Editing a minibinder against a bacterial carboxypeptidase regulatory-like domain

The binder covers a mixed surface: exposed strands bearing both greasy and charged side chains, several loops, and a short helical stretch. This surface belongs to a bacterial carboxypeptidase regulatory-like domain-containing protein, and the sequence used may be just one domain of it.

Target: MAAAGLVGCGEDRGLVPVTGTVTYNGEPVAGGEILFTPQDGSHAARGPLDDSGRYRLGTYGPRDGAVTGMHDVAVILRGPDKPVPEARKGQMMEEDMQGSGDPLIPERYFSPLTSGLTAEVTDDGSNEFDFTLTD

Starting binder, 79 residues: RKPVTVMFIRYQGENFYVDIFREGDLYYFEVPDRDFELLEEFSIEEEDLGLERYEDEIEKNRFLERMLRRVIKRIVENR

A model of the two together, with the target as the first chain:
Amino acid sequence: MAAAGLVGCGEDRGLVPVTGTVTYNGEPVAGGEILFTPQDGSHAARGPLDDSGRYRLGTYGPRDGAVTGMHDVAVILRGPDKPVPEARKGQMMEEDMQGSGDPLIPERYFSPLTSGLTAEVTDDGSNEFDFTLTD
Amino acid sequence: RKPVTVMFIRYQGENFYVDIFREGDLYYFEVPDRDFELLEEFSIEEEDLGLERYEDEIEKNRFLERMLRRVIKRIVENR
């Protein structure tokens, strides 16, 4: 049927809302990023963490949700990128001009493979997942 | 192909995601834009990438992040 697309106006891609907060040592993980990677290989969801450490996931656009199922989760927070001093730009390899900022939370959280964080997203629940990160 | 991980890379204040998959001896990398149009896609043999030399998953992630920042730099410079 050529009209199948009109039924899916909105979020008919199997996405559900997912929100939550992330804290570390009692402080919000503000300004970072959270990733939900489905274990079944579907498209990952992501979202920025606001000043209160709160996120709302998007998959195909901001805040449109995540697919259901088990997800492995990552949380990334770094300090500012480390620019090369201006006097050395012509003398340095370009890779030195783009150093990553220092980790501001334990680095194991930066990959869904090492974080130990998971969430089961359902089409019948609240899908609010709060993570308390530890050293 | 099997998902391996998703990398988040911030470069010059801009956010990028890299989806990483593996099939046999090949790693596949996809770098979508905000509309899920691929900005870049490529593959590297495990033998050439050298990830199995790392025993620590955190060290693997650091290597991938560093390598992918170079890819993202080229993407940004060519637009």

All structures and outcomes here are computed, and none has been checked by experiment. Each mutant is made from the running best and compared with it, beginning with the starting binder.

1. What does tyrosine in place of Ile58 do in the binder's helix? Result: predicted binding is greatly reduced, and the edit is dropped. Tyrosine lies against the target's Glu107 and Arg108, as isoleucine does, but the binder's Arg62 loses its salt bridge to Glu107. The larger ring may disturb that neighboring charge pair.

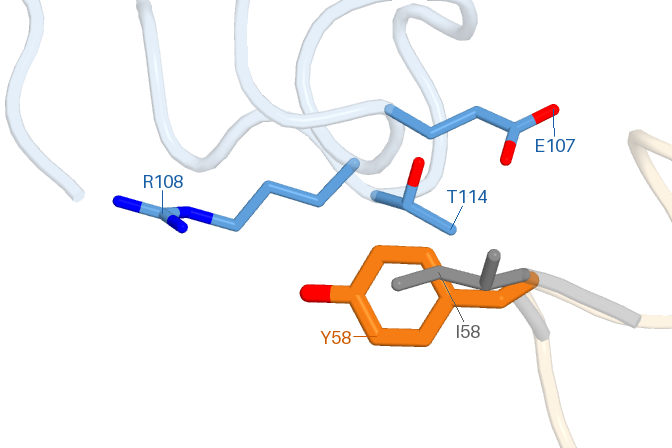
Tyrosine in place of Ile58 beside the target's Glu107, Arg108 and Thr114, with the old side chain gray, the new one orange and target residues blue. The close-ups each come from a single predicted structure, whose polar contacts are dashed; the description keeps to bonds found in a majority of the models.

2. How does aspartate in place of Glu77, near the end of the binder's helix, fare? Result: predicted binding is essentially unchanged, and Glu77 stays. Neither acid keeps in contact with the target, so shortening this side chain plausibly matters little, although some contacts elsewhere rearrange.

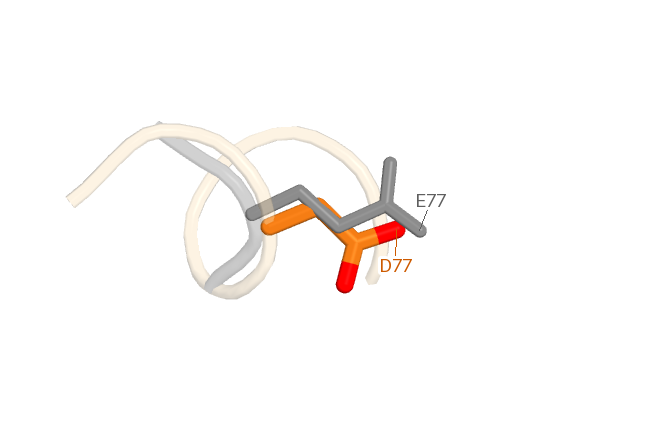
Aspartate in place of Glu77, with the old binder laid onto the new pose and no target residue close enough to draw.

3. What about aspartate in place of the binder's helical Asn61? Result: the mutant is a poorer predicted binder and is set aside. Asparagine grazes the target's Phe110 and Ser111, and aspartate only Ser111. The binder shifts, and its Glu57 leaves the target's Thr114. A negative charge may be unwelcome here, though such faint contacts explain little.

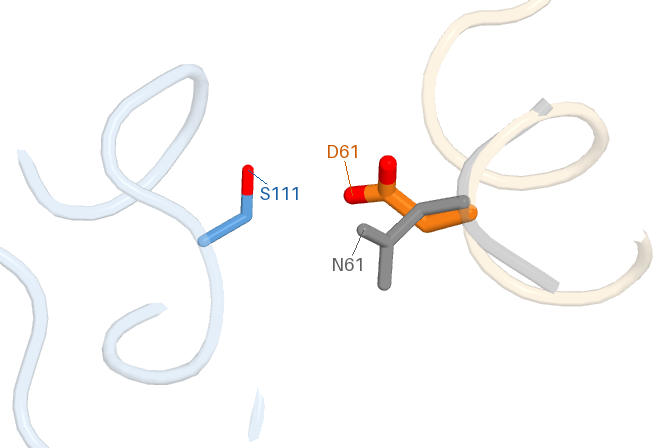
Aspartate in place of Asn61 near the target's Ser111, with the old binder laid onto the new pose.

4. What happens with leucine in place of Pro3, in the binder's first strand? Result: predicted binding is improved, and this becomes the running best. Proline rests only on the target's Gly41. Leucine also reaches Thr37 and Ala44, and makes a backbone-to-backbone hydrogen bond with Gly41. Unlike proline, it has a backbone NH to donate, so both backbone and side chain may help. The binder's Asp19 also gains a salt bridge to the target's Arg46.

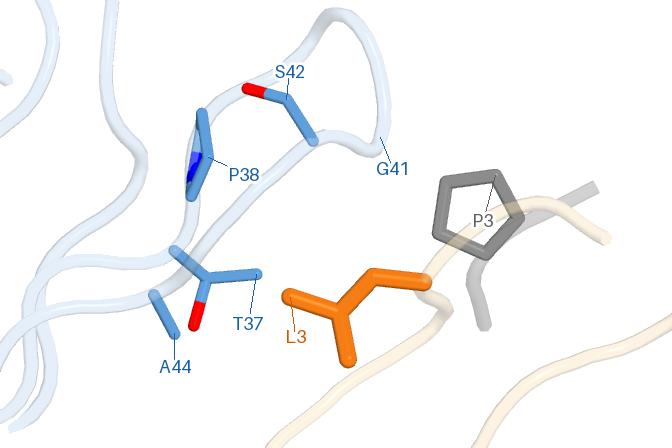
Leucine in place of Pro3 beside the target's Thr37, Pro38, Gly41, Ser42 and Ala44.

5. How does the binder's helix take threonine in place of Arg62? Result: the edit is computed to be highly unfavorable, so Arg62 stays. Arginine lies along the target's Glu107 and forms a salt bridge with it, whereas short, uncharged threonine holds no lasting contact. The pose moves, and the binder's Phe8 and Tyr17 both leave the target's Leu35. The charge pair probably helps position the whole binder.

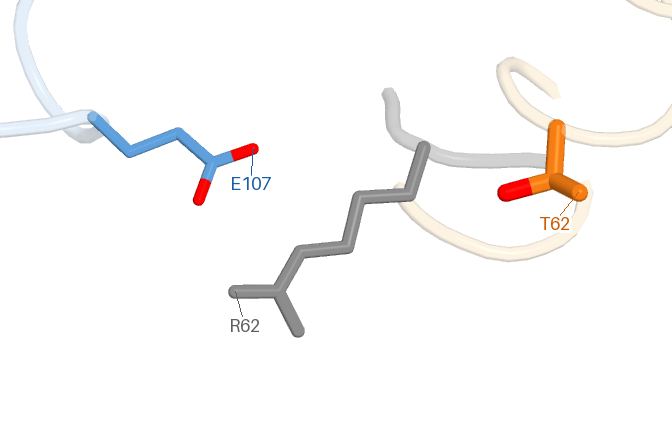
Threonine in place of Arg62 near the target's Glu107.

6. What follows from valine in place of Leu3 together with tyrosine in place of Asp19, in the binder's first and second strands? Result: predicted binding is reduced, and neither edit is kept. Valine only brushes the target's Gly41, losing leucine's wider packing and the backbone hydrogen bond. Tyrosine trades the salt bridge with the target's Arg46 for a hydrogen bond and leans on His43. Either edit could be responsible.

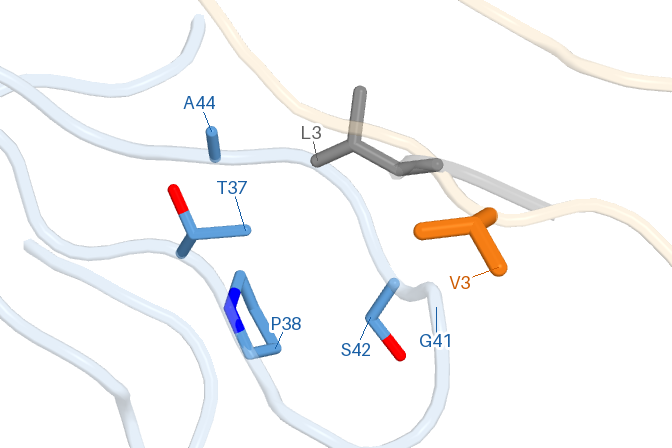
Valine in place of Leu3 near the target's Thr37, Pro38, Gly41, Ser42 and Ala44.

7. What is the effect of threonine in place of Glu57, in the binder's helix? Result: this is a poorer predicted binder, so Glu57 remains. Glutamate touches the target's Thr114, and threonine adds Leu113. Elsewhere, the binder's Phe8 and Asn61 lose contact with the target's Leu35 and Ser111, respectively. The local contacts do not explain the decline.

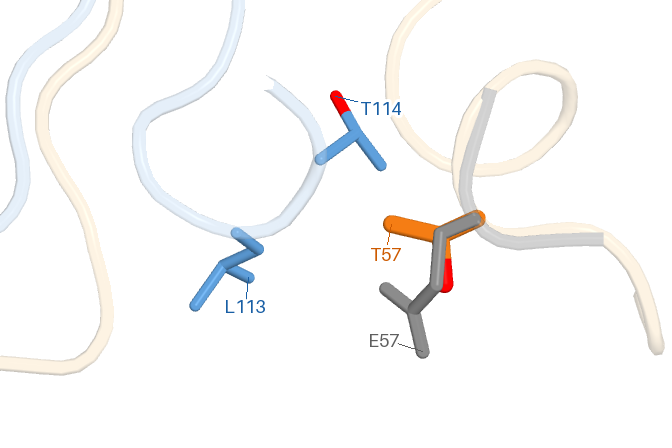
Threonine in place of Glu57 beside the target's Leu113 and Thr114.

8. And asparagine in place of Arg69, farther along the binder's helix? Result: predicted binding is reduced, and the edit is discarded. Arginine forms a salt bridge with the target's Asp81, rests on Gly99 and hydrogen-bonds to Ser100. Asparagine merely skims Gln98 and Ser100, and the binder's Glu65 swaps its hydrogen bond to Ser100 for a salt bridge with the target's Arg78. Length and positive charge both seem useful here.

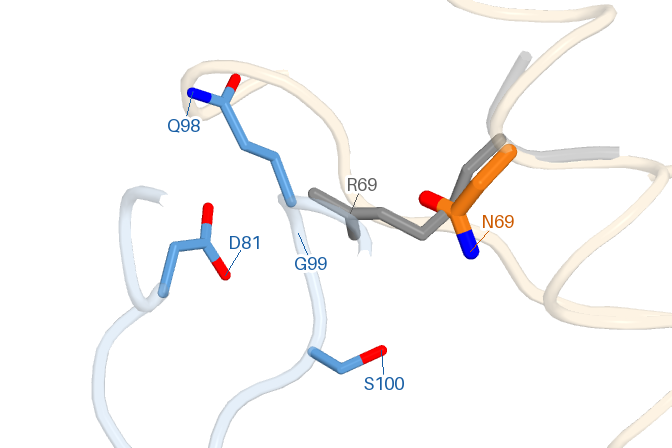
Asparagine in place of Arg69 near the target's Asp81, Gln98, Gly99 and Ser100.

9. How does isoleucine in place of the binder's Leu3 compare? Result: the edit is computed to be unfavorable, and leucine stays. Isoleucine still meets the target's Gly41 but loses Thr37, Ala44 and the backbone hydrogen bond. The two residues are isomers, which points to shape: isoleucine, like valine, branches next to the backbone, while leucine branches farther out.

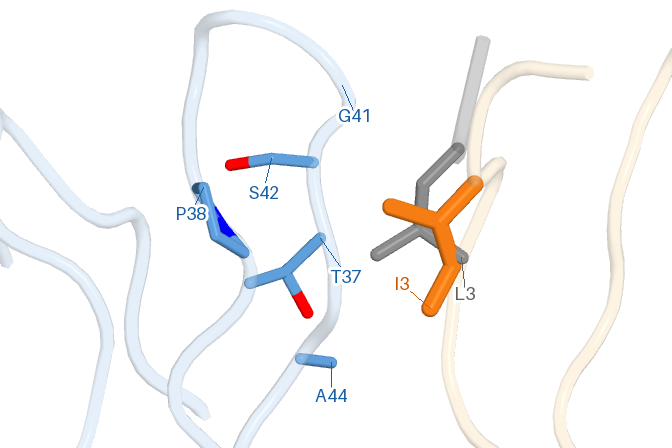
Isoleucine in place of Leu3 near the target's Thr37, Pro38, Gly41, Ser42 and Ala44.

10. What does lysine in place of the binder's Ile58 bring? Result: the mutant is a poorer predicted binder and is not kept. Isoleucine's packing on the target's Glu107 and Arg108 disappears, lysine finds no stable partner, and the pose shifts. Together with the tyrosine mutant, this suggests that the spot suits a compact hydrophobic side chain, despite its charged surroundings.

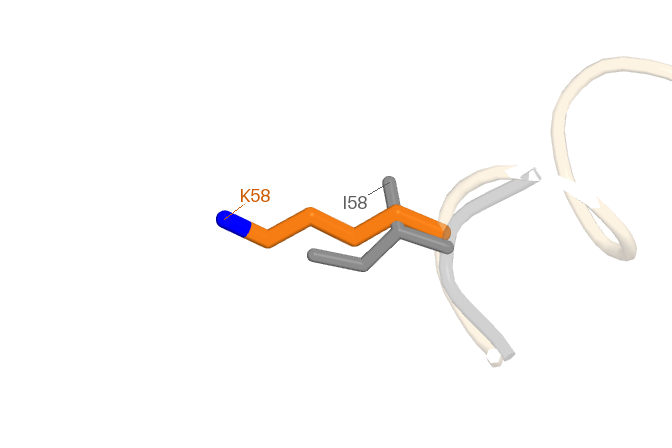
Lysine in place of Ile58, with the old binder laid onto the new pose and no target residue close enough to draw.

11. What comes of glutamine in place of Ile58 combined with serine in place of Arg69, both in the binder's helix? Result: predicted binding is greatly reduced, and both edits are dropped. Glutamine keeps the target's Arg108 and gains Thr114 but loses Glu107. Serine gives up arginine's bonds to Asp81 and Ser100, instead touching Met97 and Gln98 and hydrogen-bonding to the Met97 backbone. The binder also shifts. The decline fits the earlier mutants at both positions but cannot be divided between the edits.

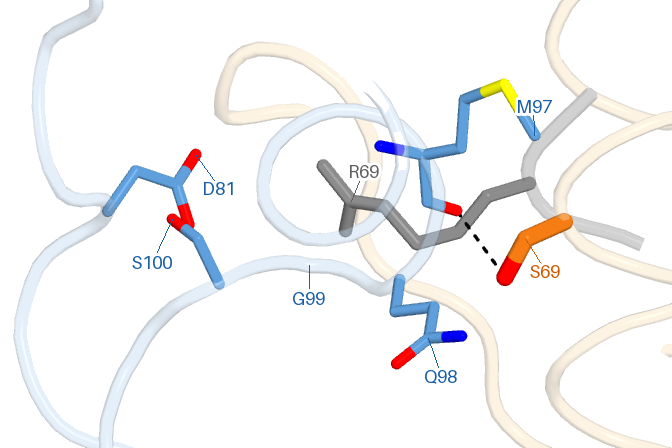
Serine in place of Arg69 near the target's Asp81, Met97, Gln98, Gly99 and Ser100.

12. What about histidine in place of Phe36, in a binder loop, along with aspartate in place of the helical Glu65? Result: the mutant is a better predicted binder, and the running best takes both edits. Histidine keeps phenylalanine's contact with the target's Tyr60 but loses Thr59. Aspartate hydrogen-bonds to the target's Ser100, as glutamate does. These contacts do not account for the gain, and neither edit can be credited alone.

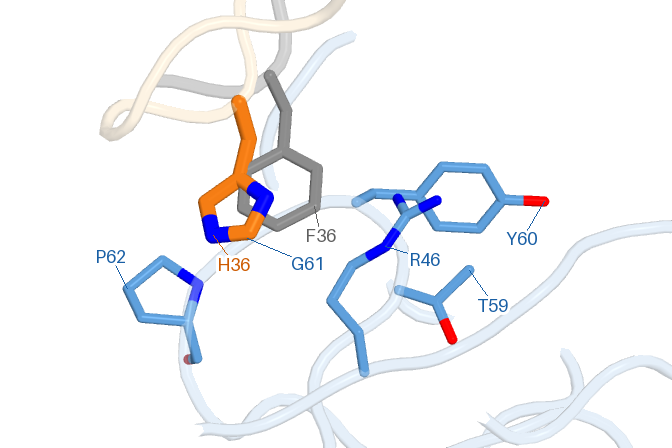
Histidine in place of Phe36 near the target's Arg46, Thr59, Tyr60, Gly61 and Pro62.

13. How does asparagine in place of Thr5 fare in the binder's first strand? Result: the edit is computed to be favorable and joins the running best. Threonine only grazes the target's Ser111, Pro112 and Leu113, whereas asparagine settles against Leu113. The binder's Val6 also gains the target's Thr37, and Asn61 regains Ser111. The slightly longer side chain may seat this strand more snugly.

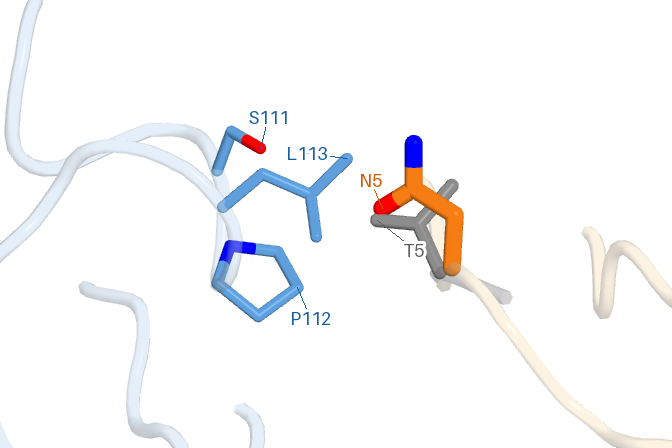
Asparagine in place of Thr5 beside the target's Ser111, Pro112 and Leu113.

14. What happens with alanine in place of Phe8, in the same binder strand? Result: predicted binding is about the same, and Phe8 stays. Alanine still touches the target's Glu33 and Leu35 but cannot reach Ile76. The binder's Asn15 gains a hydrogen bond to Glu33, which may compensate, or the ring may simply contribute less than its size suggests.

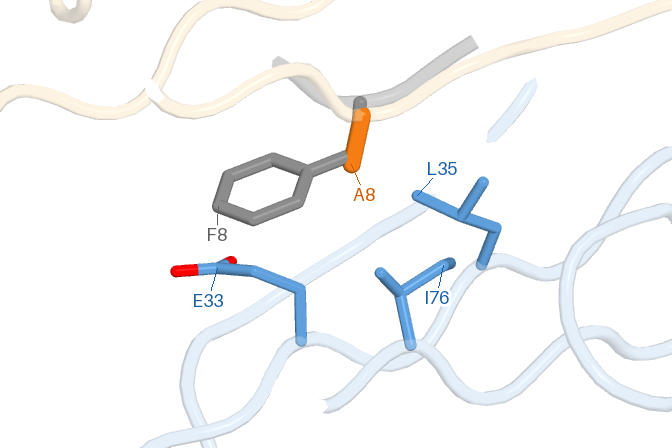
Alanine in place of Phe8 near the target's Glu33, Leu35 and Ile76.

15. What does arginine in place of Lys2 do at the start of the binder's first strand? Result: the edit is computed to be roughly neutral and is not carried forward. Lysine rests on the target's Gly41. Arginine adds contact with Asp40 and hydrogen bonds to the backbones of Gln39 and Asp40. Such bonds may gain little over those the loop could make with water.

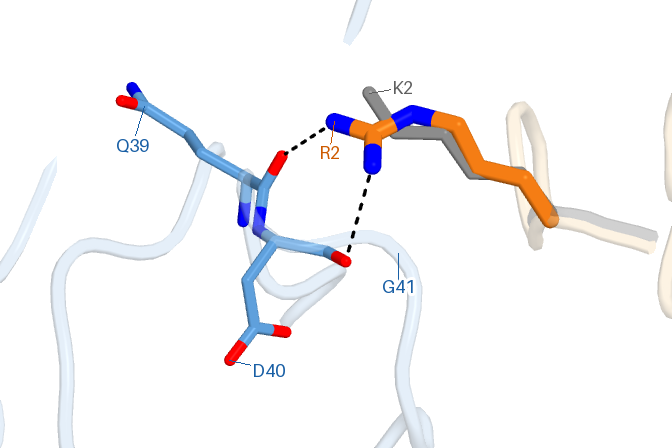
Arginine in place of Lys2 beside the target's Gln39, Asp40 and Gly41.

16. And tyrosine in place of Phe21, in the binder's second strand? Result: predicted binding is essentially unchanged, so Phe21 remains. Neither ring stays in touch with the target, which presumably leaves the added hydroxyl with little to offer.

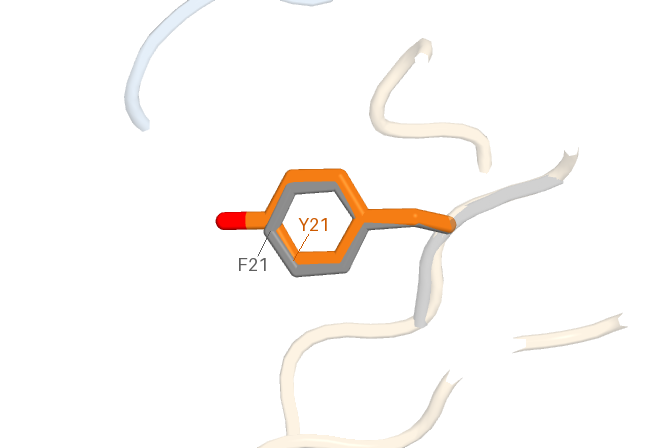
Tyrosine in place of Phe21, with no target residue close enough to draw.

The overall best is mutant 13, which carries Leu3, Asn5, His36 and Asp65. It is a far better predicted binder than the start, and its interface is modelled with confidence.

Final binder: RKLVNVMFIRYQGENFYVDIFREGDLYYFEVPDRDHELLEEFSIEEEDLGLERYEDEIEKNRFLDRMLRRVIKRIVENR

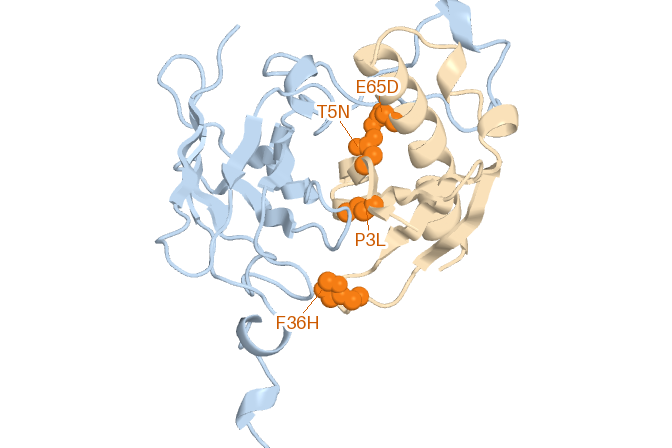
The whole final complex, with the target pale blue, the binder pale orange and side chains that differ from the start as orange spheres.

What does this target want from a binder? Along the binder's helix, the predictions favor compact, hydrophobic Ile58 against the target's Glu107 and Arg108, and long, positive arginines at 62 and 69 to pair with the target's Glu107 and Asp81. In the binder's first strand, they favor leucine at 3, packed on the target's Thr37 and Ala44 and backbone-bonded to Gly41, and asparagine at 5 against the target's Leu113. The binder's His36 and Asp65 are supported only as a pair. Its Tyr17 also lies across the target's Glu33, Leu35 and Arg46, but is never varied.

The predictions argue against proline or early branching at binder position 3, tyrosine or lysine at 58, short neutral replacements for Arg62 or Arg69, threonine at 57 and aspartate at 61. Positions 2, 8, 21 and 77 each tolerate the one substitution tried.